Scientist: How does a nanobody grip a mostly helical surface where lysines and glutamates lie among leucines and small polar side chains? Covering such a site strips water from groups that then need new partners. The target is PhnG, a phosphonate C-P lyase system protein from Clostridium.

The target sequence is: MDRKKRTEILIRGNKNLHIELAEQIKSKYKINVVEEPENGLVMIKMRETAKRELFYLGEVLVTEAKVSINGTLGMGIVVGDNEELALNLAIIDCAYKCNFEETLCWNTLLTKEAIEINKKEFKEASKILKTKVDFRTMDV

The starting nanobody is: EVQLVESGGGLVQAGGSLRLSCAASGSISDDDVLGWYRQAPGKQRVVVASILSEDITDYSNSVKGRFTISRDNAKNTVYLQMNSLKPEDTAVYYCWLMTSNFERYWGQGTQVTVSS

Modelled complex:
Amino acid sequence: MDRKKRTEILIRGNKNLHIELAEQIKSKYKINVVEEPENGLVMIKMRETAKRELFYLGEVLVTEAKVSINGTLGMGIVVGDNEELALNLAIIDCAYKCNFEETLCWNTLLTKEAIEINKKEFKEASKILKTKVDFRTMDV
Amino acid sequence: EVQLVESGGGLVQAGGSLRLSCAASGSISDDDVLGWYRQAPGKQRVVVASILSEDITDYSNSVKGRFTISRDNAKNTVYLQMNSLKPEDTAVYYCWLMTSNFERYWGQGTQVTVSS
């Protein structure tokens, strides 16, 4: 499972999943916090069609954390004020980069949560799909 | 609350086989994740295997190809078939269940001893 997909699952899913995965690593490995969870602002670039090249600067609050295990750097960034998730994303990122054995048994947990996220999105979409059902999306 | 009770542990010679069973109180949902951990003397508890469905399973590298996890929801039971056992497989084996709310439950453990 690639980094983008697992990160989406961990952000959109039940918070206890990222807590559980991070705890498996924290209980076994020494984690060096390189950058404590910290709020920052990310600029949003917007294009104004009337002016063509005018950029409106919007800002979104993010939380970013960086950790190191055995000299390998892991990073977590999330929209909003969520220090725990940012730190746990950094720890999880580091665990995958180190190829720790724990990551080999995480596929079951991540796949289960991906299924739960998809069920929730299907329920929201079914309120609109009175004449159509996309079984190709649900039949996996 | 879910209670988990392991059985099937014991003494076995190296190269032998053993089958662990874990019975859960109440019904096991298809959404529950079940698994096995083990703890050798003086060591931390480590993951062995986990299962969501017959097609969605995970194993630690030390047991791949030798151990097989399976579940029977009608019997509220998870199994660990352990083949080609080695002395380093000696540990207390714990059944483990995670609910859809990510609540974790542990069994009391069953001793597996592999003699050389």

Colleague: The structures and binding effects we discuss are inferred by computation, not measured. Numbering runs sequentially along each chain, without an antibody scheme. Each mutant is compared with the parent sequence, meaning the best design so far. Substituted residues always belong to the binder, and the residues they touch to the target.

Scientist: Leu52 in CDR2 rests against the target's Lys112. What does Leu52 to Val do?

Colleague: Predicted binding is reduced. No reliable bound arrangement emerges, so I can only infer that the shorter, branched valine reaches the lysine's hydrocarbon stem less easily.

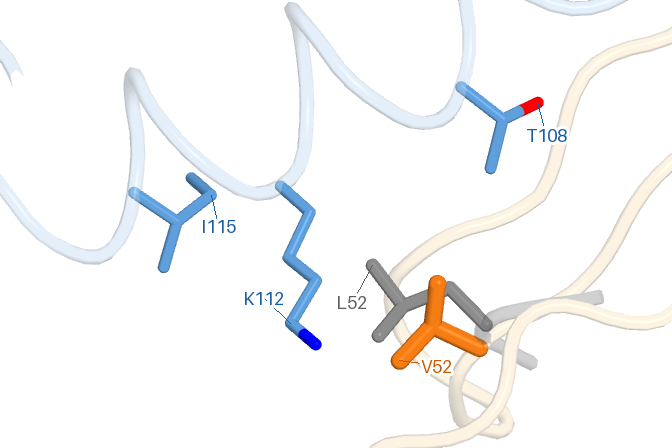
Leu52 to Val near Thr108, Lys112 and Ile115, with the old side chain gray, the new one orange and target residues blue. Throughout, dashed lines are the polar contacts of just the one model drawn; the text goes by what most predictions agree on, which may be fewer bonds.

Scientist: And Leu52 to Glu with Phe102 to Val? Phe102, in CDR3, lies against Asn14, Asn16, Leu17 and Glu113.

Colleague: That mutant is a far poorer predicted binder, and its placement is uncertain. Losing either the leucine's nonpolar surface or the broad ring could be responsible.

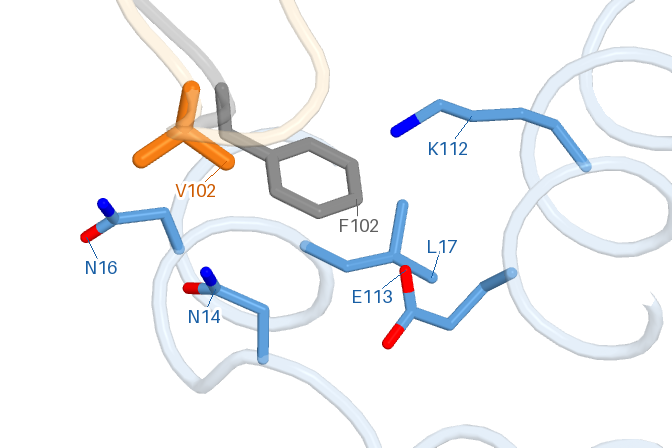
Phe102 to Val, overlaid on the parent's pose, near target Asn14, Asn16, Leu17 and Glu113.

Scientist: Ser100 in CDR3 hydrogen-bonds to Lys112 through its own backbone. What about Ser100 to Asp?

Colleague: Predicted affinity increases greatly, and this becomes the parent sequence. Asp100 forms a salt bridge with Lys112. The binder also gains hydrogen bonds from the Asp31 backbone to Lys112, and from Asn101 to Asn14 and Asn16. Pairing the lysine's charge probably helps settle the neighbouring loops.

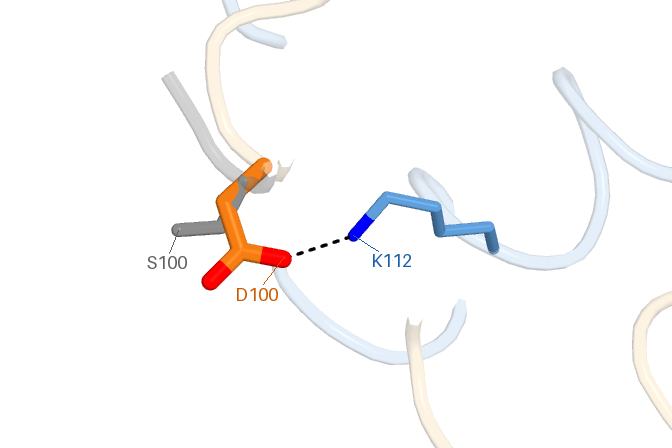
Ser100 to Asp beside target Lys112.

Scientist: Suppose that bridge is altered by Asp100 to Glu, together with Asp58 to Met. In CDR2, Asp58 touches Leu104, Cys105, Asn107 and Thr108, hydrogen-bonding to the backbone of the latter two.

Colleague: The pair underperforms badly in silico, with no dependable pose. Methionine cannot reproduce those hydrogen bonds, and glutamate may overshoot the lysine, but their effects are not separable here.

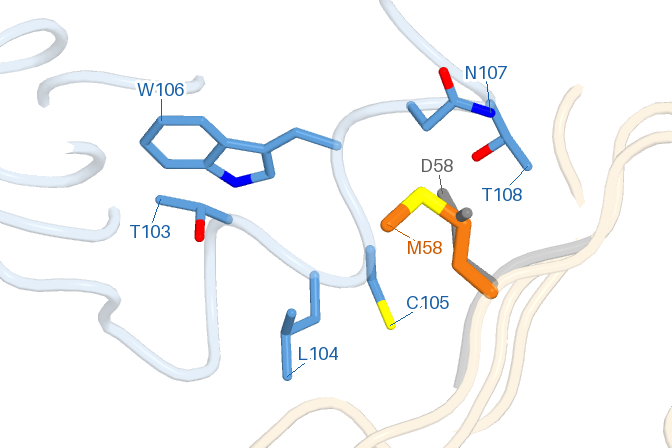
Asp58 to Met, overlaid on the parent's pose, beside target Thr103 through Thr108.

Scientist: What about Asp58 to Asn alone, against that same stretch of backbone?

Colleague: Predicted affinity decreases sharply, and the nanobody cannot be placed with confidence. Asparagine has nearly the same shape, but it is neutral and swaps an acceptor oxygen for a donor group. That suggests the site favors the carboxylate itself.

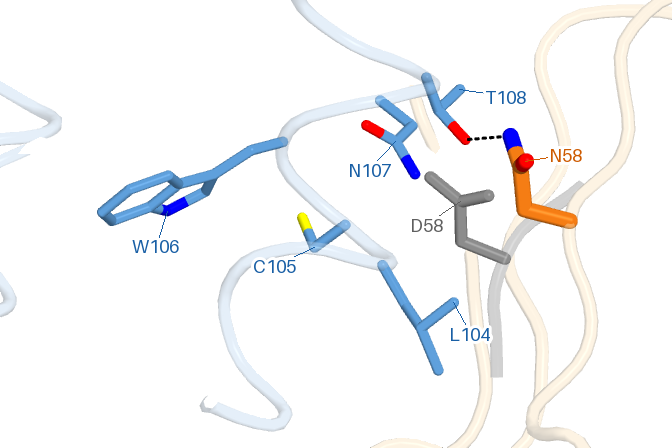
Asp58 to Asn beside target Leu104 through Thr108.

Scientist: Take Asp31 to Asn with Ser50 to Ile. Asp31 in CDR1 bonds to Lys112 through its backbone and pairs with Lys119, though it sits near the like-charged Glu116. Ser50 in CDR2 hydrogen-bonds to Thr108 and the Cys105 backbone.

Colleague: Predicted binding is greatly reduced, leaving no trustworthy contacts to inspect. Any relief of repulsion may be outweighed by losing the salt bridge, or by forcing isoleucine into a hydroxyl's place.

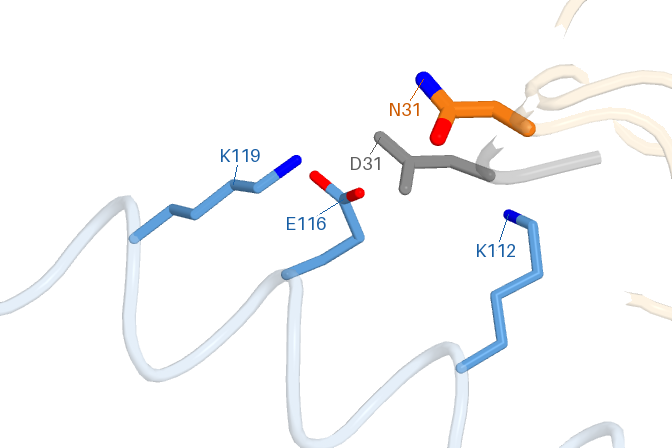
Asp31 to Asn near target Lys112, Glu116 and Lys119.

Scientist: How does Asp58 to His fare, where aspartate bonds to the Asn107 and Thr108 backbone?

Colleague: It is a much poorer predicted binder. Histidine touches both residues and hydrogen-bonds to Thr108, but the backbone bonds disappear. The binder's Val47 moves from Cys105 to Leu104, and Asp31 loses its bridge to Lys119, so the ring seems to shift the whole interface.

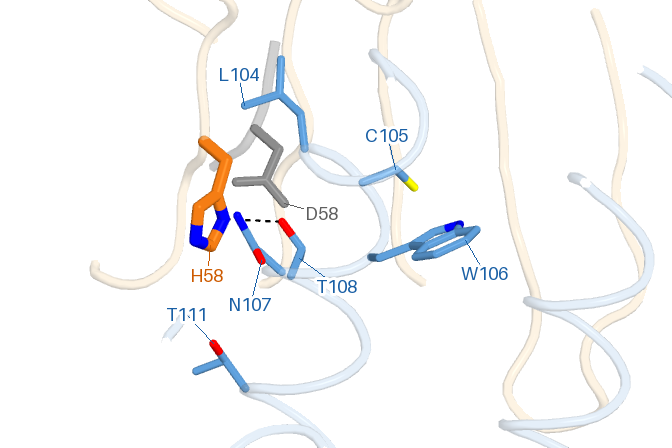
Asp58 to His near target Leu104, Cys105, Asn107 and Thr108.

Scientist: What if Leu52 to Thr accompanies Asp58 to Ser, changing both the Lys112 contact and that backbone contact?

Colleague: This mutant strongly underperforms in silico and has no well-defined pose. Both side chains may be too short for their former partners, and serine also lacks the charge.

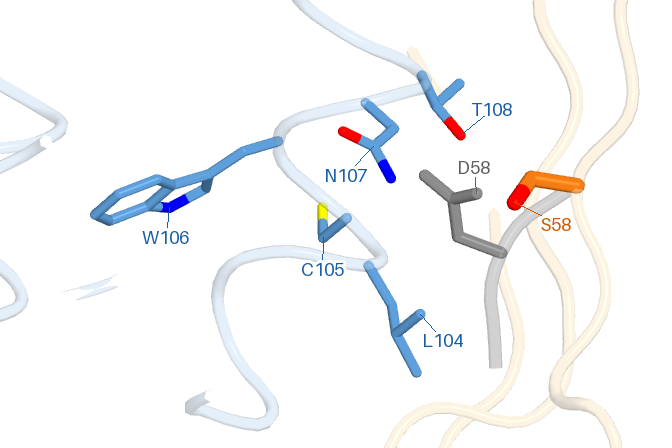
Asp58 to Ser beside target Leu104 through Thr108.

Scientist: Asn101 in CDR3 hydrogen-bonds to the target's Asn14, in a loop, and to Asn16. What follows from Asn101 to Ser?

Colleague: Predicted affinity decreases steeply. The bound geometry is unresolved, so the cause is unclear. Serine may fall short of those partners in this sequence, though that need not make asparagine indispensable.

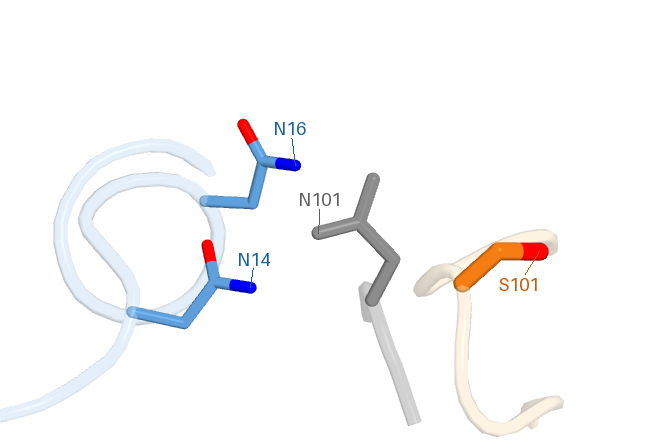
Asn101 to Ser near target Asn14 and Asn16.

Scientist: And Asp58 to Glu, in the spot lined by Leu104, Cys105, Asn107 and Thr108?

Colleague: Predicted binding is much reduced. Glutamate still touches Asn107 and Thr108 but makes neither backbone hydrogen bond, and the binder's Ile56 and Asn61 lose contact with Thr108 and Leu104, respectively. Charge alone appears insufficient: the carboxylate probably has to sit at aspartate's distance from the main chain.

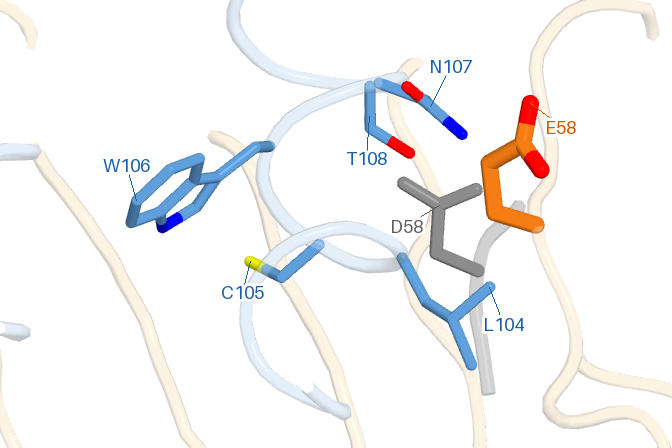
Asp58 to Glu beside target Leu104 through Thr108.

Scientist: Consider Ser50 to His with Asp58 to His. Between them, the original residues hydrogen-bond to Cys105, Asn107 and Thr108.

Colleague: The result is a far poorer predicted binder. His50 bonds to the Cys105 backbone and His58 to Thr108, including its backbone. Farther away, however, Asp31 loses its Lys119 bridge and Asn101 loses bonds to Asn14 and Asn16. The larger rings may make local contacts at the expense of the overall fit.

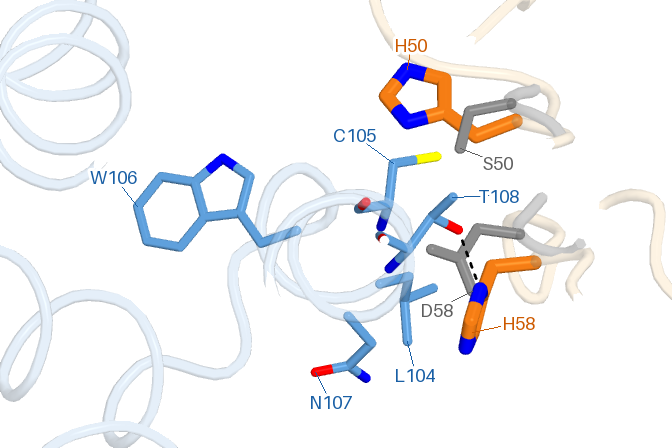
Ser50 to His and Asp58 to His beside target Leu104 through Thr108.

Scientist: What about Leu52 to Asn with Ile56 to Val? Leu52 meets Lys112, while Ile56, also in CDR2, rests on Thr108 and Thr111.

Colleague: Predicted affinity decreases markedly, and no convincing complex emerges. A polar amide may suit the lysine's stem poorly, although this pair cannot assign the loss to either substitution.

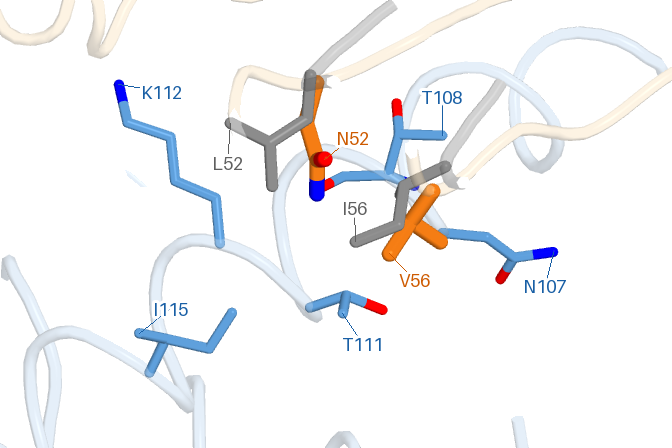
Leu52 to Asn and Ile56 to Val near target Thr108, Thr111 and Lys112.

Scientist: And Leu52 to Tyr with Asn101 to Tyr, at the contacts with Lys112 and with Asn14 and Asn16?

Colleague: The mutant underperforms in silico. Tyr52 still lies against Lys112, but Tyr101 finds no consistent partner. In CDR1, Val33 loses Thr108 and Lys112, and Asp31 loses its Lys119 bridge. New packing by the binder's Ser50 and Arg104 apparently cannot compensate.

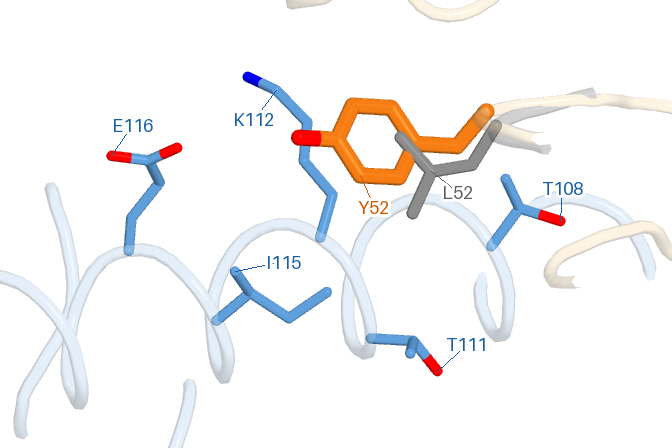
Leu52 to Tyr near target Thr108, Thr111, Lys112 and Ile115.

Scientist: Arg104 in CDR3 forms a salt bridge with Glu20. What happens when Arg104 to Ser joins Asn101 to Ser, at the Asn14 and Asn16 contact?

Colleague: Predicted binding is essentially unchanged, and the parent sequence stays. Ser101 only grazes Asn16, and Ser104 hardly reaches Glu20. Since Asn101 to Ser alone is so costly, its effect seems to depend on context. The contacts do not explain the recovery.

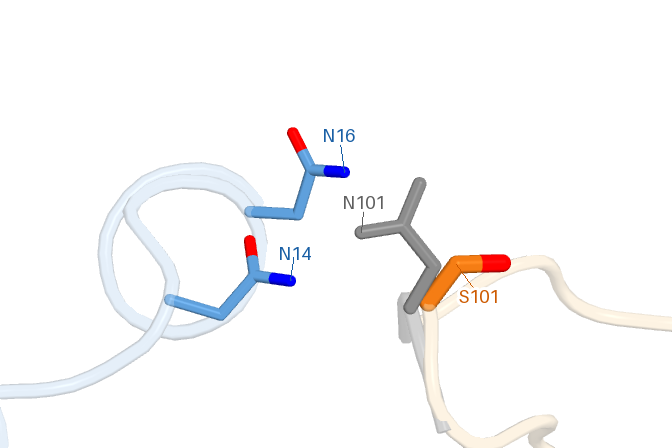
Asn101 to Ser in the double mutant, near target Asn14 and Asn16.

Scientist: How about Ser50 to Thr with Ile56 to Tyr? The serine bonds to Cys105 and Thr108, and the isoleucine covers Thr108 and Thr111.

Colleague: Predicted binding is strongly reduced. Thr50 keeps the Thr108 hydrogen bond but loses the one to the Cys105 backbone, and Tyr56 retains only Thr111. The binder's Asp31, Asn61 and Phe102 also lose contacts. There may be little room for added bulk around Thr108.

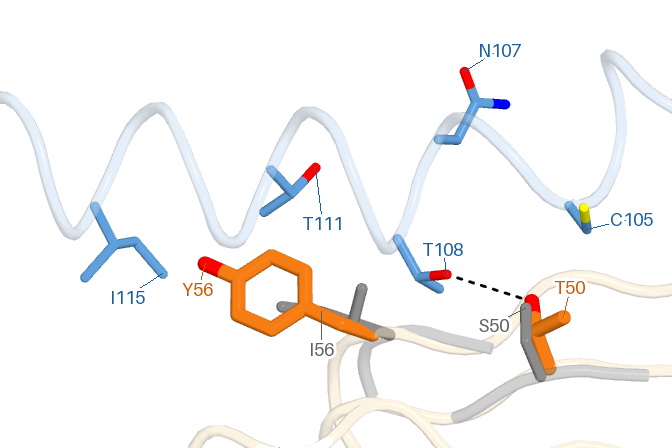
Ser50 to Thr and Ile56 to Tyr near target Cys105, Thr108 and Thr111.

Scientist: What about Ile56 to Val, over those same threonines, with Tyr59 to Trp? Tyr59 in CDR2 only brushes Leu104 and Cys105.

Colleague: This mutant outperforms the parent sequence in silico and replaces it. Val56 keeps both threonine contacts, and Trp59 remains peripheral. The contacts offer no clear explanation, and neither substitution can take the credit alone.

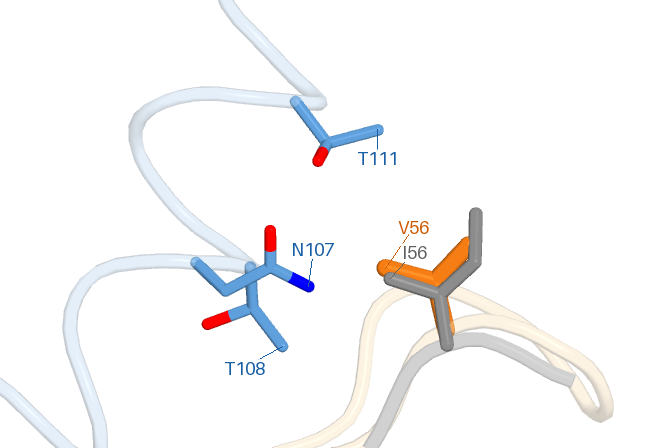
Ile56 to Val near target Asn107, Thr108 and Thr111.

Scientist: In CDR3, Met98 lies against Glu20 and Leu109, and Phe102 against Asn14, Asn16, Leu17, Leu109 and Glu113. What do Met98 to Ser and Phe102 to Tyr do together?

Colleague: Predicted binding is improved, and both are kept. Tyr102 preserves the ring's contacts and adds a hydrogen bond to Glu113, while Ser98 only skims Leu109 and Lys112. The binder's Asp32 gains a salt bridge to Lys112 and Arg104 settles against Glu20, though Asn101 loses a bond to Asn16. The new phenolic hydroxyl, the space vacated by methionine, or both could account for the gain.

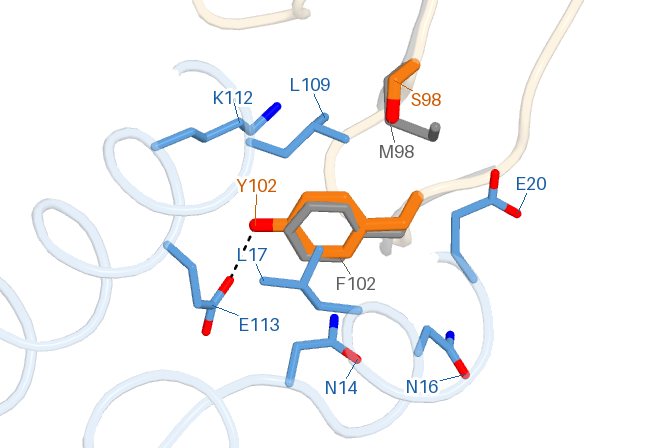
Met98 to Ser and Phe102 to Tyr near target Leu17, Glu20, Leu109, Lys112 and Glu113.

Scientist: Which design is best overall?

Colleague: The one carrying Ile56 to Val, Tyr59 to Trp, Met98 to Ser, Ser100 to Asp and Phe102 to Tyr. It is a far better predicted binder than the starting nanobody, with a confidently modelled interface.

Its sequence is: EVQLVESGGGLVQAGGSLRLSCAASGSISDDDVLGWYRQAPGKQRVVVASILSEDVTDWSNSVKGRFTISRDNAKNTVYLQMNSLKPEDTAVYYCWLSTDNYERYWGQGTQVTVSS

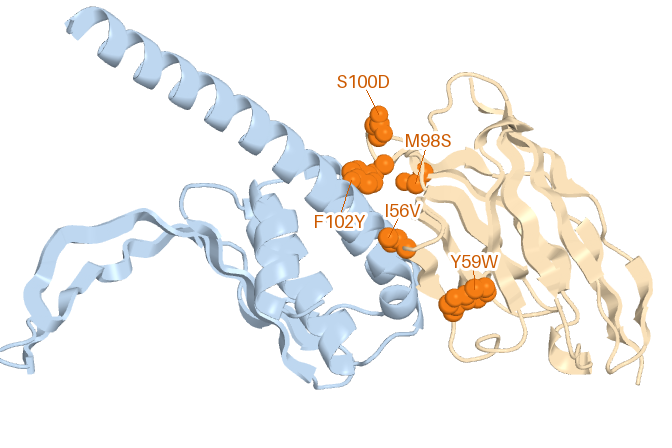
The final complex, with the target pale blue, the binder pale orange and side chains that differ from the start as orange spheres.

Scientist: So what does this target want from a binder?

Colleague: The predictions favor acidic partners for the target's Lys112. Asp100 provides the one gain traceable to a single substitution, and Asp32 joins it, while the binder's Val33 and Leu52 supply nonpolar contact with the same lysine. They also favor aspartate at binder position 58, against the Asn107 and Thr108 backbone, where even asparagine and glutamate fare much worse.

Around the target's Thr108 and Thr111, the favored binder residues are compact: serine at 50 and valine or isoleucine at 56. At 102, the models favor an aromatic ring over Leu17 and Leu109, with tyrosine able to bond to Glu113. The binder's Asn101 and Arg104 add polar contacts, although they can be exchanged for serines together at little predicted cost.

The predictions argue against changing the length or charge of Asp58, shortening Leu52, or putting serine at 101 alone. More tentatively, since the evidence comes from paired substitutions, they disfavor polar residues at 52 and extra bulk at 50 and 56.